Mutating a minibinder against 8-oxo-dGTP diphosphatase

Target, 8-oxo-dGTP diphosphatase from the Terrabacteria group: MTEENYAPGQVDVVGAVILANGRVLAARRGASMSLAGYWEFPGGKIELDEDPQAALRREVLEELGCEIEVGPRIETTRHEYSFGTVMFTSFWATIDDGEPIASEHSELRWCTPNELSDLRWAPADLPTVERVRTLLETNST

Starting minibinder, 81 residues: SEEELARQLREFLGILQSRVKKRGVDEESIRIVRSMLTTILGREASEEEAKRLIDVLRKRGVEEAVRVVMELKREAERERQ

A model of the two together, with the target as the first chain:
């Protein structure tokens, strides 16, 4: 028996924690998406030879129709499954131009730190939600 | 258990679905799916099997992709009897 002989698949995704006026933007997954109705930070895949910041700018423009300035990395979180791993790397971001408009997402919501806990987050995003809430609460004191 | 595996598949493939719908099929997605299938089936999955599953995921969605994986798993188990 050699489960050790199979390399588990790893999915690398990035997400933008877009901050404005003390609130962060959450996006609700639309009816055509898995986990419809769950909330997430907007983002997507880093392409080969592309830096993560360029990937985020591209993804947010496609998803939300706005341009962002990507700030510091928040963290990378790891989600293990019996057959693979998801690595989610999040970055702070601010809006450089335009206003977010949902295309495939069913709803966008600007949340205070306390309001983040009121949303039903996709499991992969939960650790980052808690980190963001803590960071925002610490900075406000 | 099959329930736990299906739950894990929905979560994992849901994340991958967002990626493949926006970007189409790329070499990295094929490697990820092939590795996943190899683990689940208990045998080396082919590149063609991975491509087909990604196509199902893109066109039919996560629930159909999970059903396909579960059926492939059952077939692999029957072949070992």
């Amino acid at each position: 028996m050699t489960e050790e002989n199979y390399a588990p698949g790893q999915v690398d995704v990035v997400g933008a924690v877009i901050l404005a006026n003390g609130r962060v933007l959450a996006a609700r997954r639309g009816a055509s998406m898995s986990l419809a109705g769950y909330w997430e930070f907007p983002g997507g895949k880093i392409e080969l030879d592309e830096d993560p910041q360029a990937a985020l700018r591209r993804e947010v423009l496609e998803e939300l129709g706005c341009e962002i300035e990507v700030g510091p990395r928040i963290e990378t979180t790891r989600h293990e499954y019996s057959f693979g791993t998801v690595m989610f790397t999040s970055f702070w971001a601010t809006i450089d131009d335009g206003e977010p408009i949902a295309s495939e997402h069913s709803e966008l919501r600007w949340c205070t730190p306390n309001e983040l806990s009121d949303l039903r987050w996709a499991p992969a995003d939960l650790p980052t939600v808690e980190r963001v809430r803590t960071l925002l609460e610490t900075n406000s004191t | 258990s099959e329930e736990e595996l299906a739950r894990q598949l929905r979560e994992f493939l849901g994340i991958l679905q967002s990626r493949v719908k926006k970007r189409g099929v790329d070499e990295e997605s094929i490697r990820i799916v092939r590795s996943m299938l190899t683990t689940i089936l208990g045998r080396e999955a082919s590149e063609e099997e991975a491509k087909r599953l990604i196509d199902v995921l893109r066109k039919r969605g996560v629930e159909e992709a999970v059903r396909v994986v579960m059926e492939l798993k059952r077939e692999a188990e029957r072949e070992r009897q």

The site centered on an aromatic patch formed by target Y81 and F83. Binder helices 1 and 2 surrounded target F83 with mostly hydrophobic side chains and also covered target strand residues V11 and V86. Beyond these lay a charged region containing target K45, E47, R58 and E62. All structures and binding effects here were computed, and only experiments could confirm them. Below, residues belong to the binder unless marked as the target's.

The first variant, R43M, left computed binding about level. Neither arginine nor methionine at this loop position made lasting contact with the target. The starting design remained the current lead.

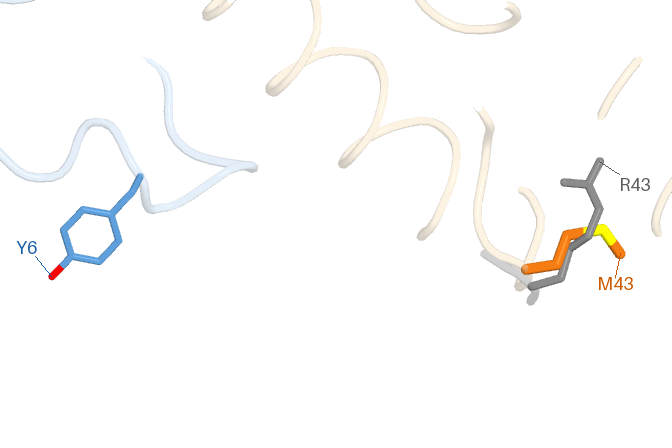
R43M near target Y6, with the old side chain gray, the new one orange and target residues blue. In every panel, a dashed line is a polar contact in that particular model; the text goes by what most predictions agree on, which may be fewer bonds.

F12M/K22M/E28L came out behind in the prediction. In helix 1, M12 kept most of the phenylalanine's packing but lost target V11, and M22 gave up a glancing contact with target E59. In helix 2, L28 lay against target K45 where glutamate had formed a salt bridge. Either lost packing or lost charge pairing could have been responsible.

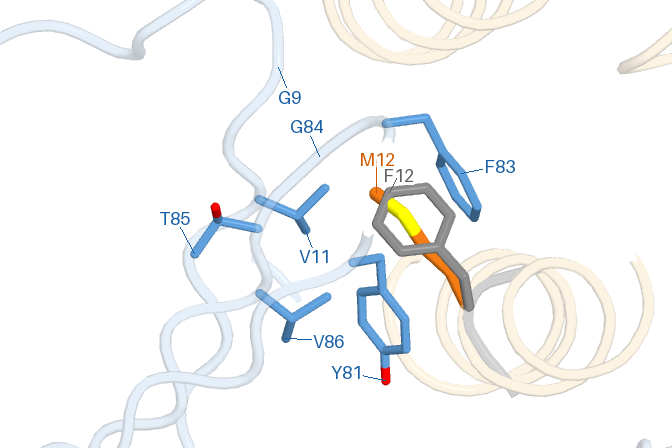
F12M among target V11, Y81, F83 and V86.

L9Y/M36N had a roughly neutral predicted effect and was not kept. Both new side chains still touched target F83, and N36 in helix 2 hydrogen-bonded to its backbone. That gain may have been offset as Q8 lost its hydrogen bonds to target S82 and F12 left target G84.

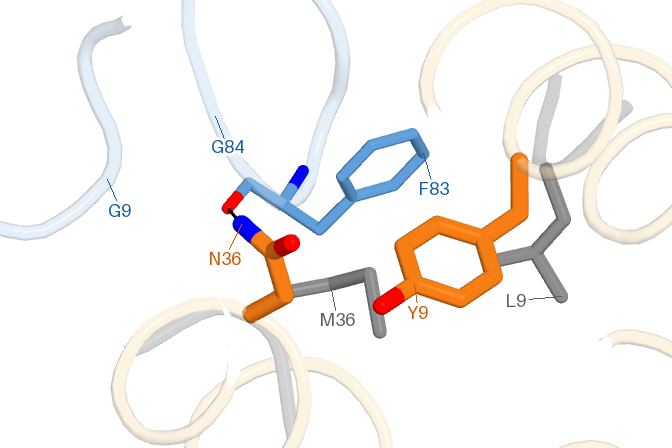
L9Y/M36N beside target G9, F83 and G84.

With I40Y, computed binding went down sharply. The helix 2 isoleucine had rested against target F83, whereas the variant could not be placed reliably on the target. A bulky tyrosine probably did not fit that space.

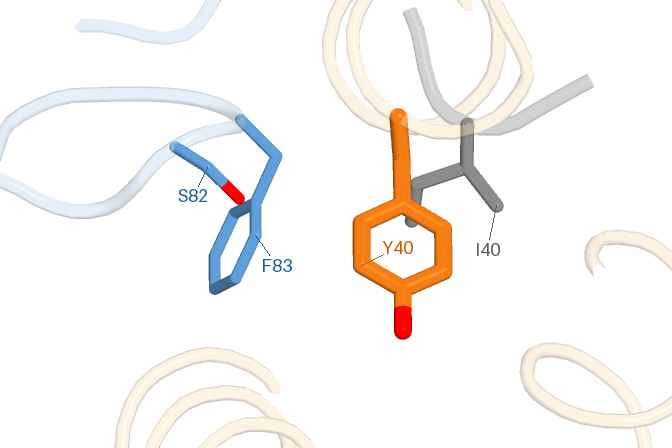
I40Y with target S82 and F83.

The predicted effect of E28F was strongly negative. It removed the carboxylate paired with target K45, and no dependable binding mode emerged. A large nonpolar ring seemed poorly suited to this charged region.

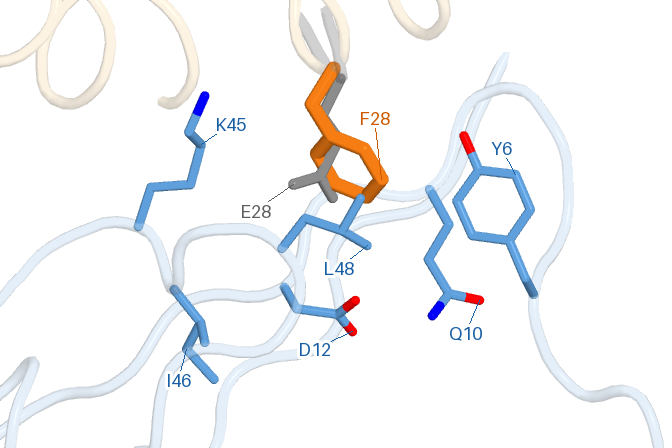
E28F with target Y6, Q10, K45 and L48.

Q8E/E28D came out ahead in the prediction and became the current lead. Like the glutamine, E8 in helix 1 lay against target Y81 and F83 and hydrogen-bonded to target S82, while the shorter D28 kept the salt bridge to target K45. A carboxylate at position 8 might accept stronger hydrogen bonds, but the unchanged contacts singled out neither mutation.

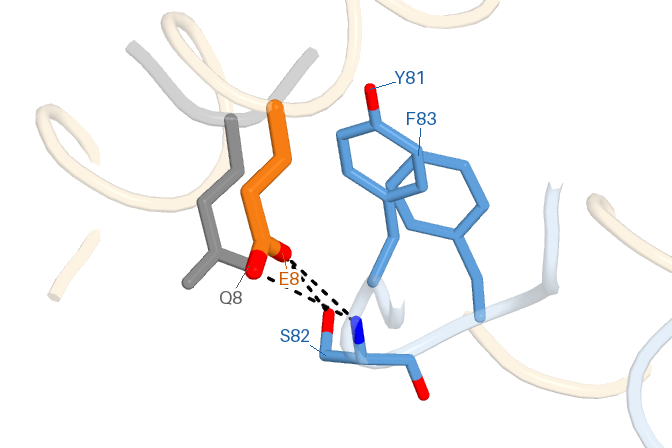
Q8E beside target Y81, S82 and F83.

Computed binding went down with S18F/R19K. In helix 1, S18 had only grazed target E104, whereas F18 reached target R29 and M33. K19 touched target V13, G44 and K45 but lacked the arginine's salt bridge to target E47, and L16 slipped off target K45. The new packing apparently did not make up for these losses.

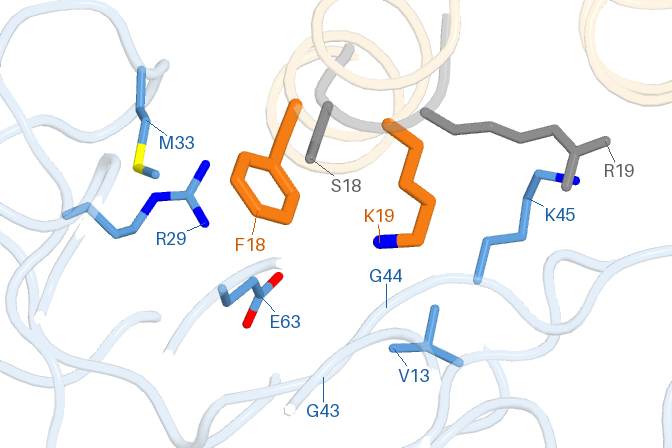
S18F/R19K among target V13, R29, M33 and K45.

E11K fell far behind in the prediction. The helix 1 glutamate had hydrogen-bonded to target Y81 and touched target P123; with lysine, the binder's placement became uncertain. Lysine reverses the charge and cannot accept a hydrogen bond from tyrosine, and either change could have mattered.

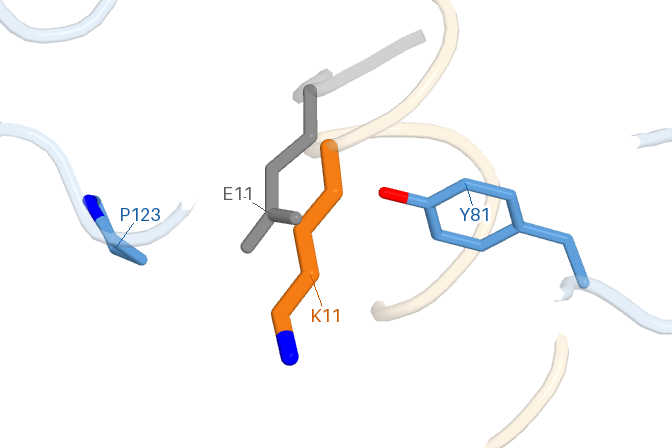
E11K with target Y81 and P123.

For E8Q/Q17R/I40V, the predicted effect was negative. Positions 8 and 40 kept their partners, while the hydrogen bond from position 17 in helix 1 moved from the backbone of target S34 to that of target S32. R23 lost its salt bridge to target E47, which now sat near the acidic D26 and D28. Repulsion there was a plausible cost, though not traceable to one mutation.

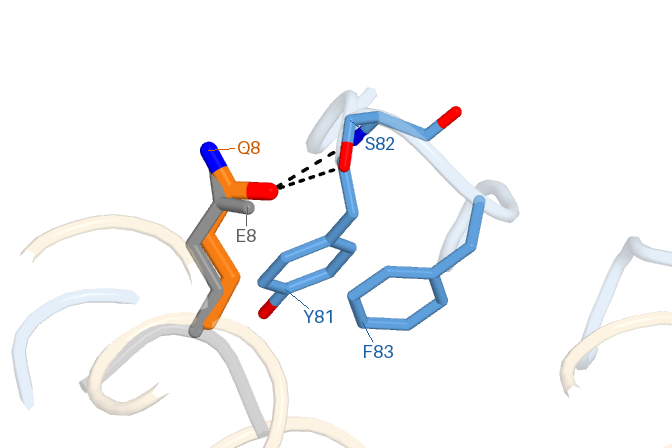
E8Q beside target Y81, S82 and F83.

L9F lowered computed binding. Phenylalanine touched target F83 as leucine had, but E8 lost its hydrogen bonds to target S82 and E11 its packing against target Y81. The larger ring may have nudged helix 1, at a cost that new contacts with target V13 and E63 did not repay.

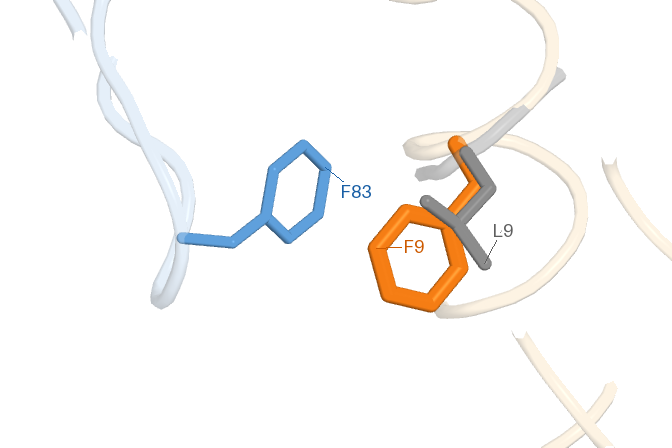
L9F next to target F83.

L16T raised computed binding and was carried into the current lead. The helix 1 leucine had leaned on target K45, whereas threonine met target V11, and I15 gained target V13. The smaller side chain perhaps let the helix settle against that strand, outweighing the loss of a salt bridge from K22 to target E62.

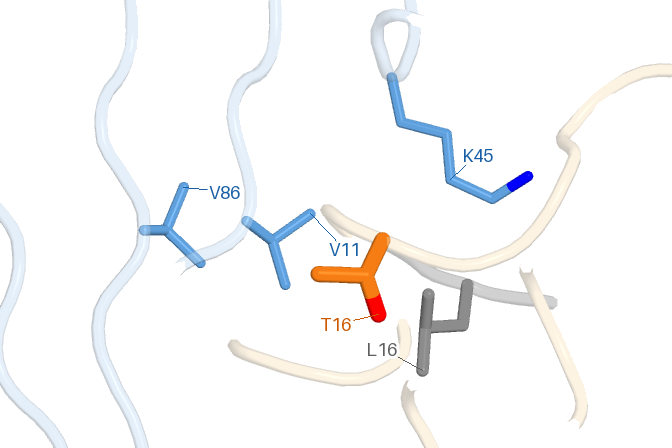
L16T among target V11, K45 and V86.

E8K/E11R/D28P had a large negative predicted effect. No reliable complex was obtained. Basic residues replaced the glutamates that had hydrogen-bonded to target S82 and Y81, and proline, which can distort a helix, replaced an aspartate by then only brushing the target. Any of these could have contributed.

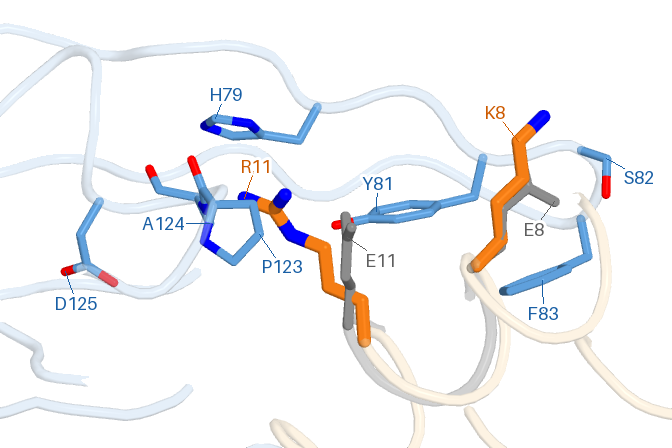
E8K/E11R laid onto the earlier design's pose, with target Y81, S82, F83 and D125.

The prediction put E11I/I15A/I32S far behind. E11 had hydrogen-bonded to target Y81, I15 had covered target V13, V86 and A124, and I32 in helix 2 had touched target V11 and K45. The variant found no convincing position, possibly because it shed a polar anchor and hydrophobic bulk together.

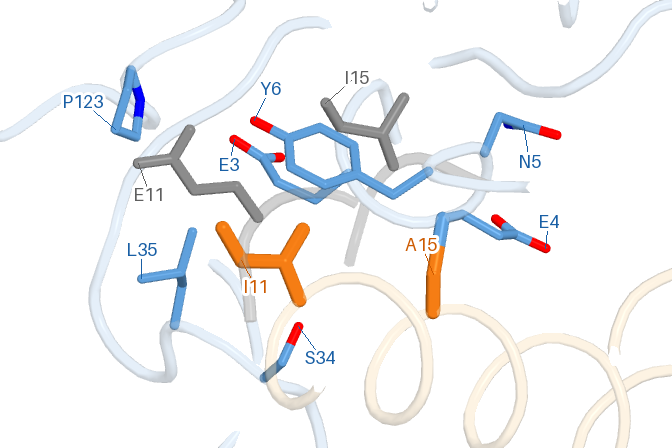
E11I/I15A with target Y6, S34, L35 and P123.

Computed binding dropped steeply with L9F/D28A/S29R. F9 stayed on target F83, A28 only skimmed target K45, and R29 lacked even the serine's faint contact with that lysine. Elsewhere, E11 lost its hydrogen bond to target Y81 and V62 left target S34. L9F had been unfavorable alone, and the helix 2 mutations may have added to its cost.

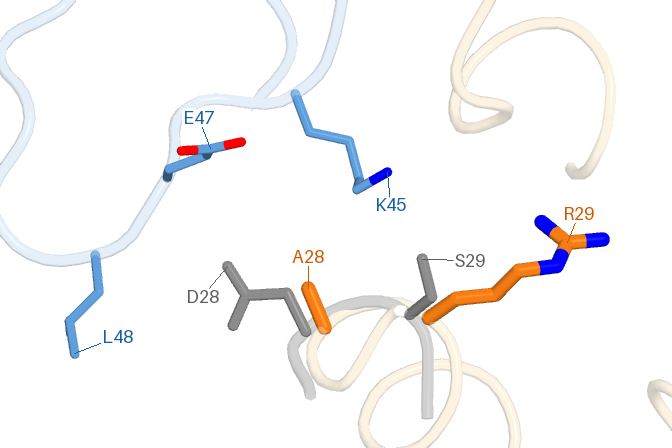
D28A/S29R near target K45, E47 and L48.

R19H/M36I/V62I had a positive predicted effect and became the current lead. R19 had by then shifted to target M33, whereas H19 lay against target K45 and E47. I36 kept the contact with target F83, and I62 in helix 4 kept target S34. F12 also gained target T85, I15 gained target V11, and K22 paired with target E59. This suggested a closer overall fit, although no mutation was tested alone.

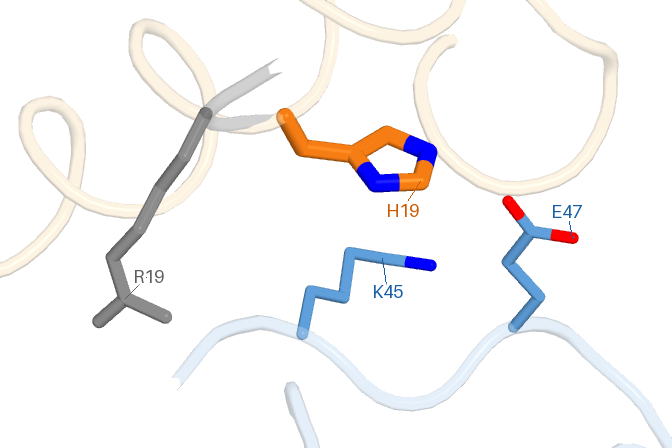
R19H with target K45 and E47, the old binder laid onto the new pose.

E8Y/R10G/S29A came out far behind in the prediction. E8 had hydrogen-bonded to target S82, the R10 backbone had bonded to target S34, and S29 had scarcely reached target K45. The variant's placement was too uncertain to interpret, but tyrosine may have crowded the aromatic patch, and glycine may have loosened helix 1.

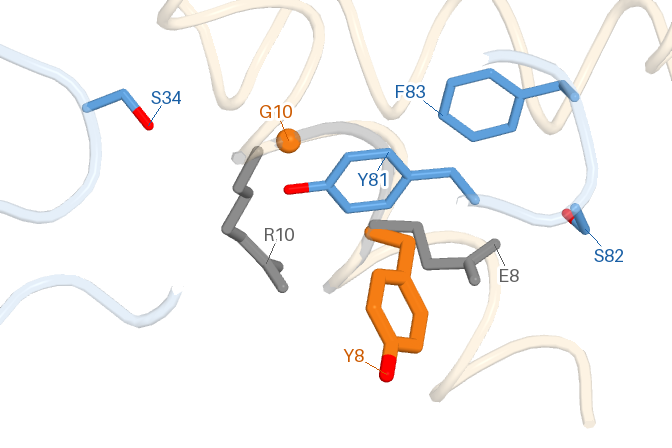
E8Y/R10G laid onto the earlier design's pose, with target S34, Y81, S82 and F83.

K22E/R23E sent computed binding sharply down. K22 had formed salt bridges with target E59 and E63, and R23 with target E47 and E62. Neither glutamate held a lasting contact, consistent with repulsion from this acidic surface, and F12 also lost target G84 and T85.

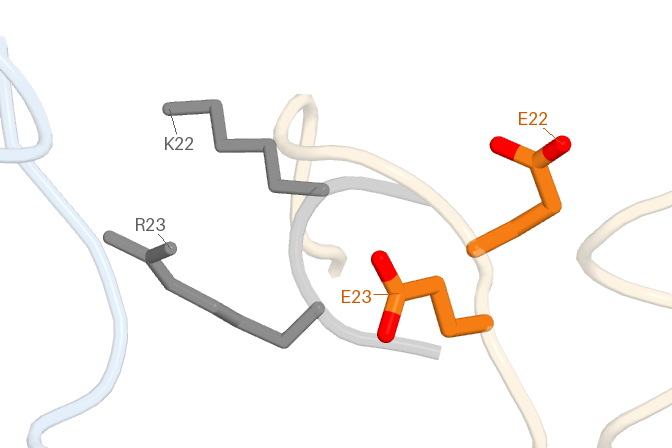
K22E/R23E, with the old binder laid onto the new pose.

The best design overall carried Q8E/L16T/R19H/E28D/M36I/V62I and finished far ahead of the start in the prediction, with a confidently modelled interface.

Final sequence: SEEELARELREFLGITQSHVKKRGVDEDSIRIVRSILTTILGREASEEEAKRLIDVLRKRGIEEAVRVVMELKREAERERQ

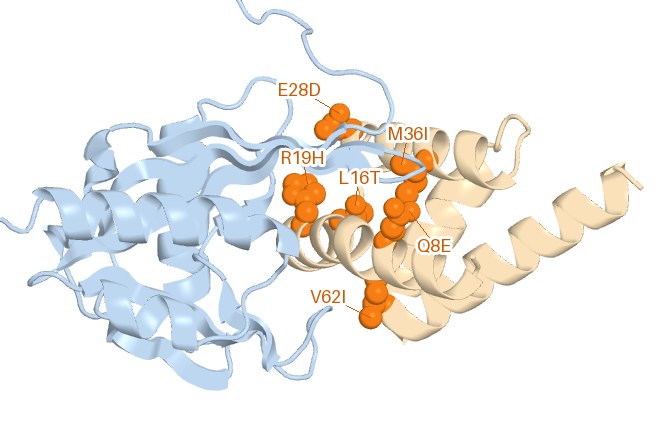
The whole final complex, with the target pale blue, the binder pale orange and side chains that differ from the start as orange spheres.

Taken together, the predictions favored an aliphatic cradle for target F83, built from L5, L9, I36 and I40 with help from T39. Beside it, the aromatic F12 and the branched I15 and I32 covered the strand surface around target V11, V13 and V86, and the smaller threonine was preferred to leucine at position 16. H19, I36 and I62 were supported only as a group.

Around this core, the predictions favored glutamates at positions 8 and 11 to hydrogen-bond with target S82 and Y81, an acid at 28 facing target K45, and basic residues at 22 and 23 facing the target's glutamates. They argued against reversing those charges, placing tyrosine at 40 or placing phenylalanine at 9 or 28. Less directly, since these mutations came in combination, they also argued against trimming the hydrophobic side chains at 12, 15 and 32.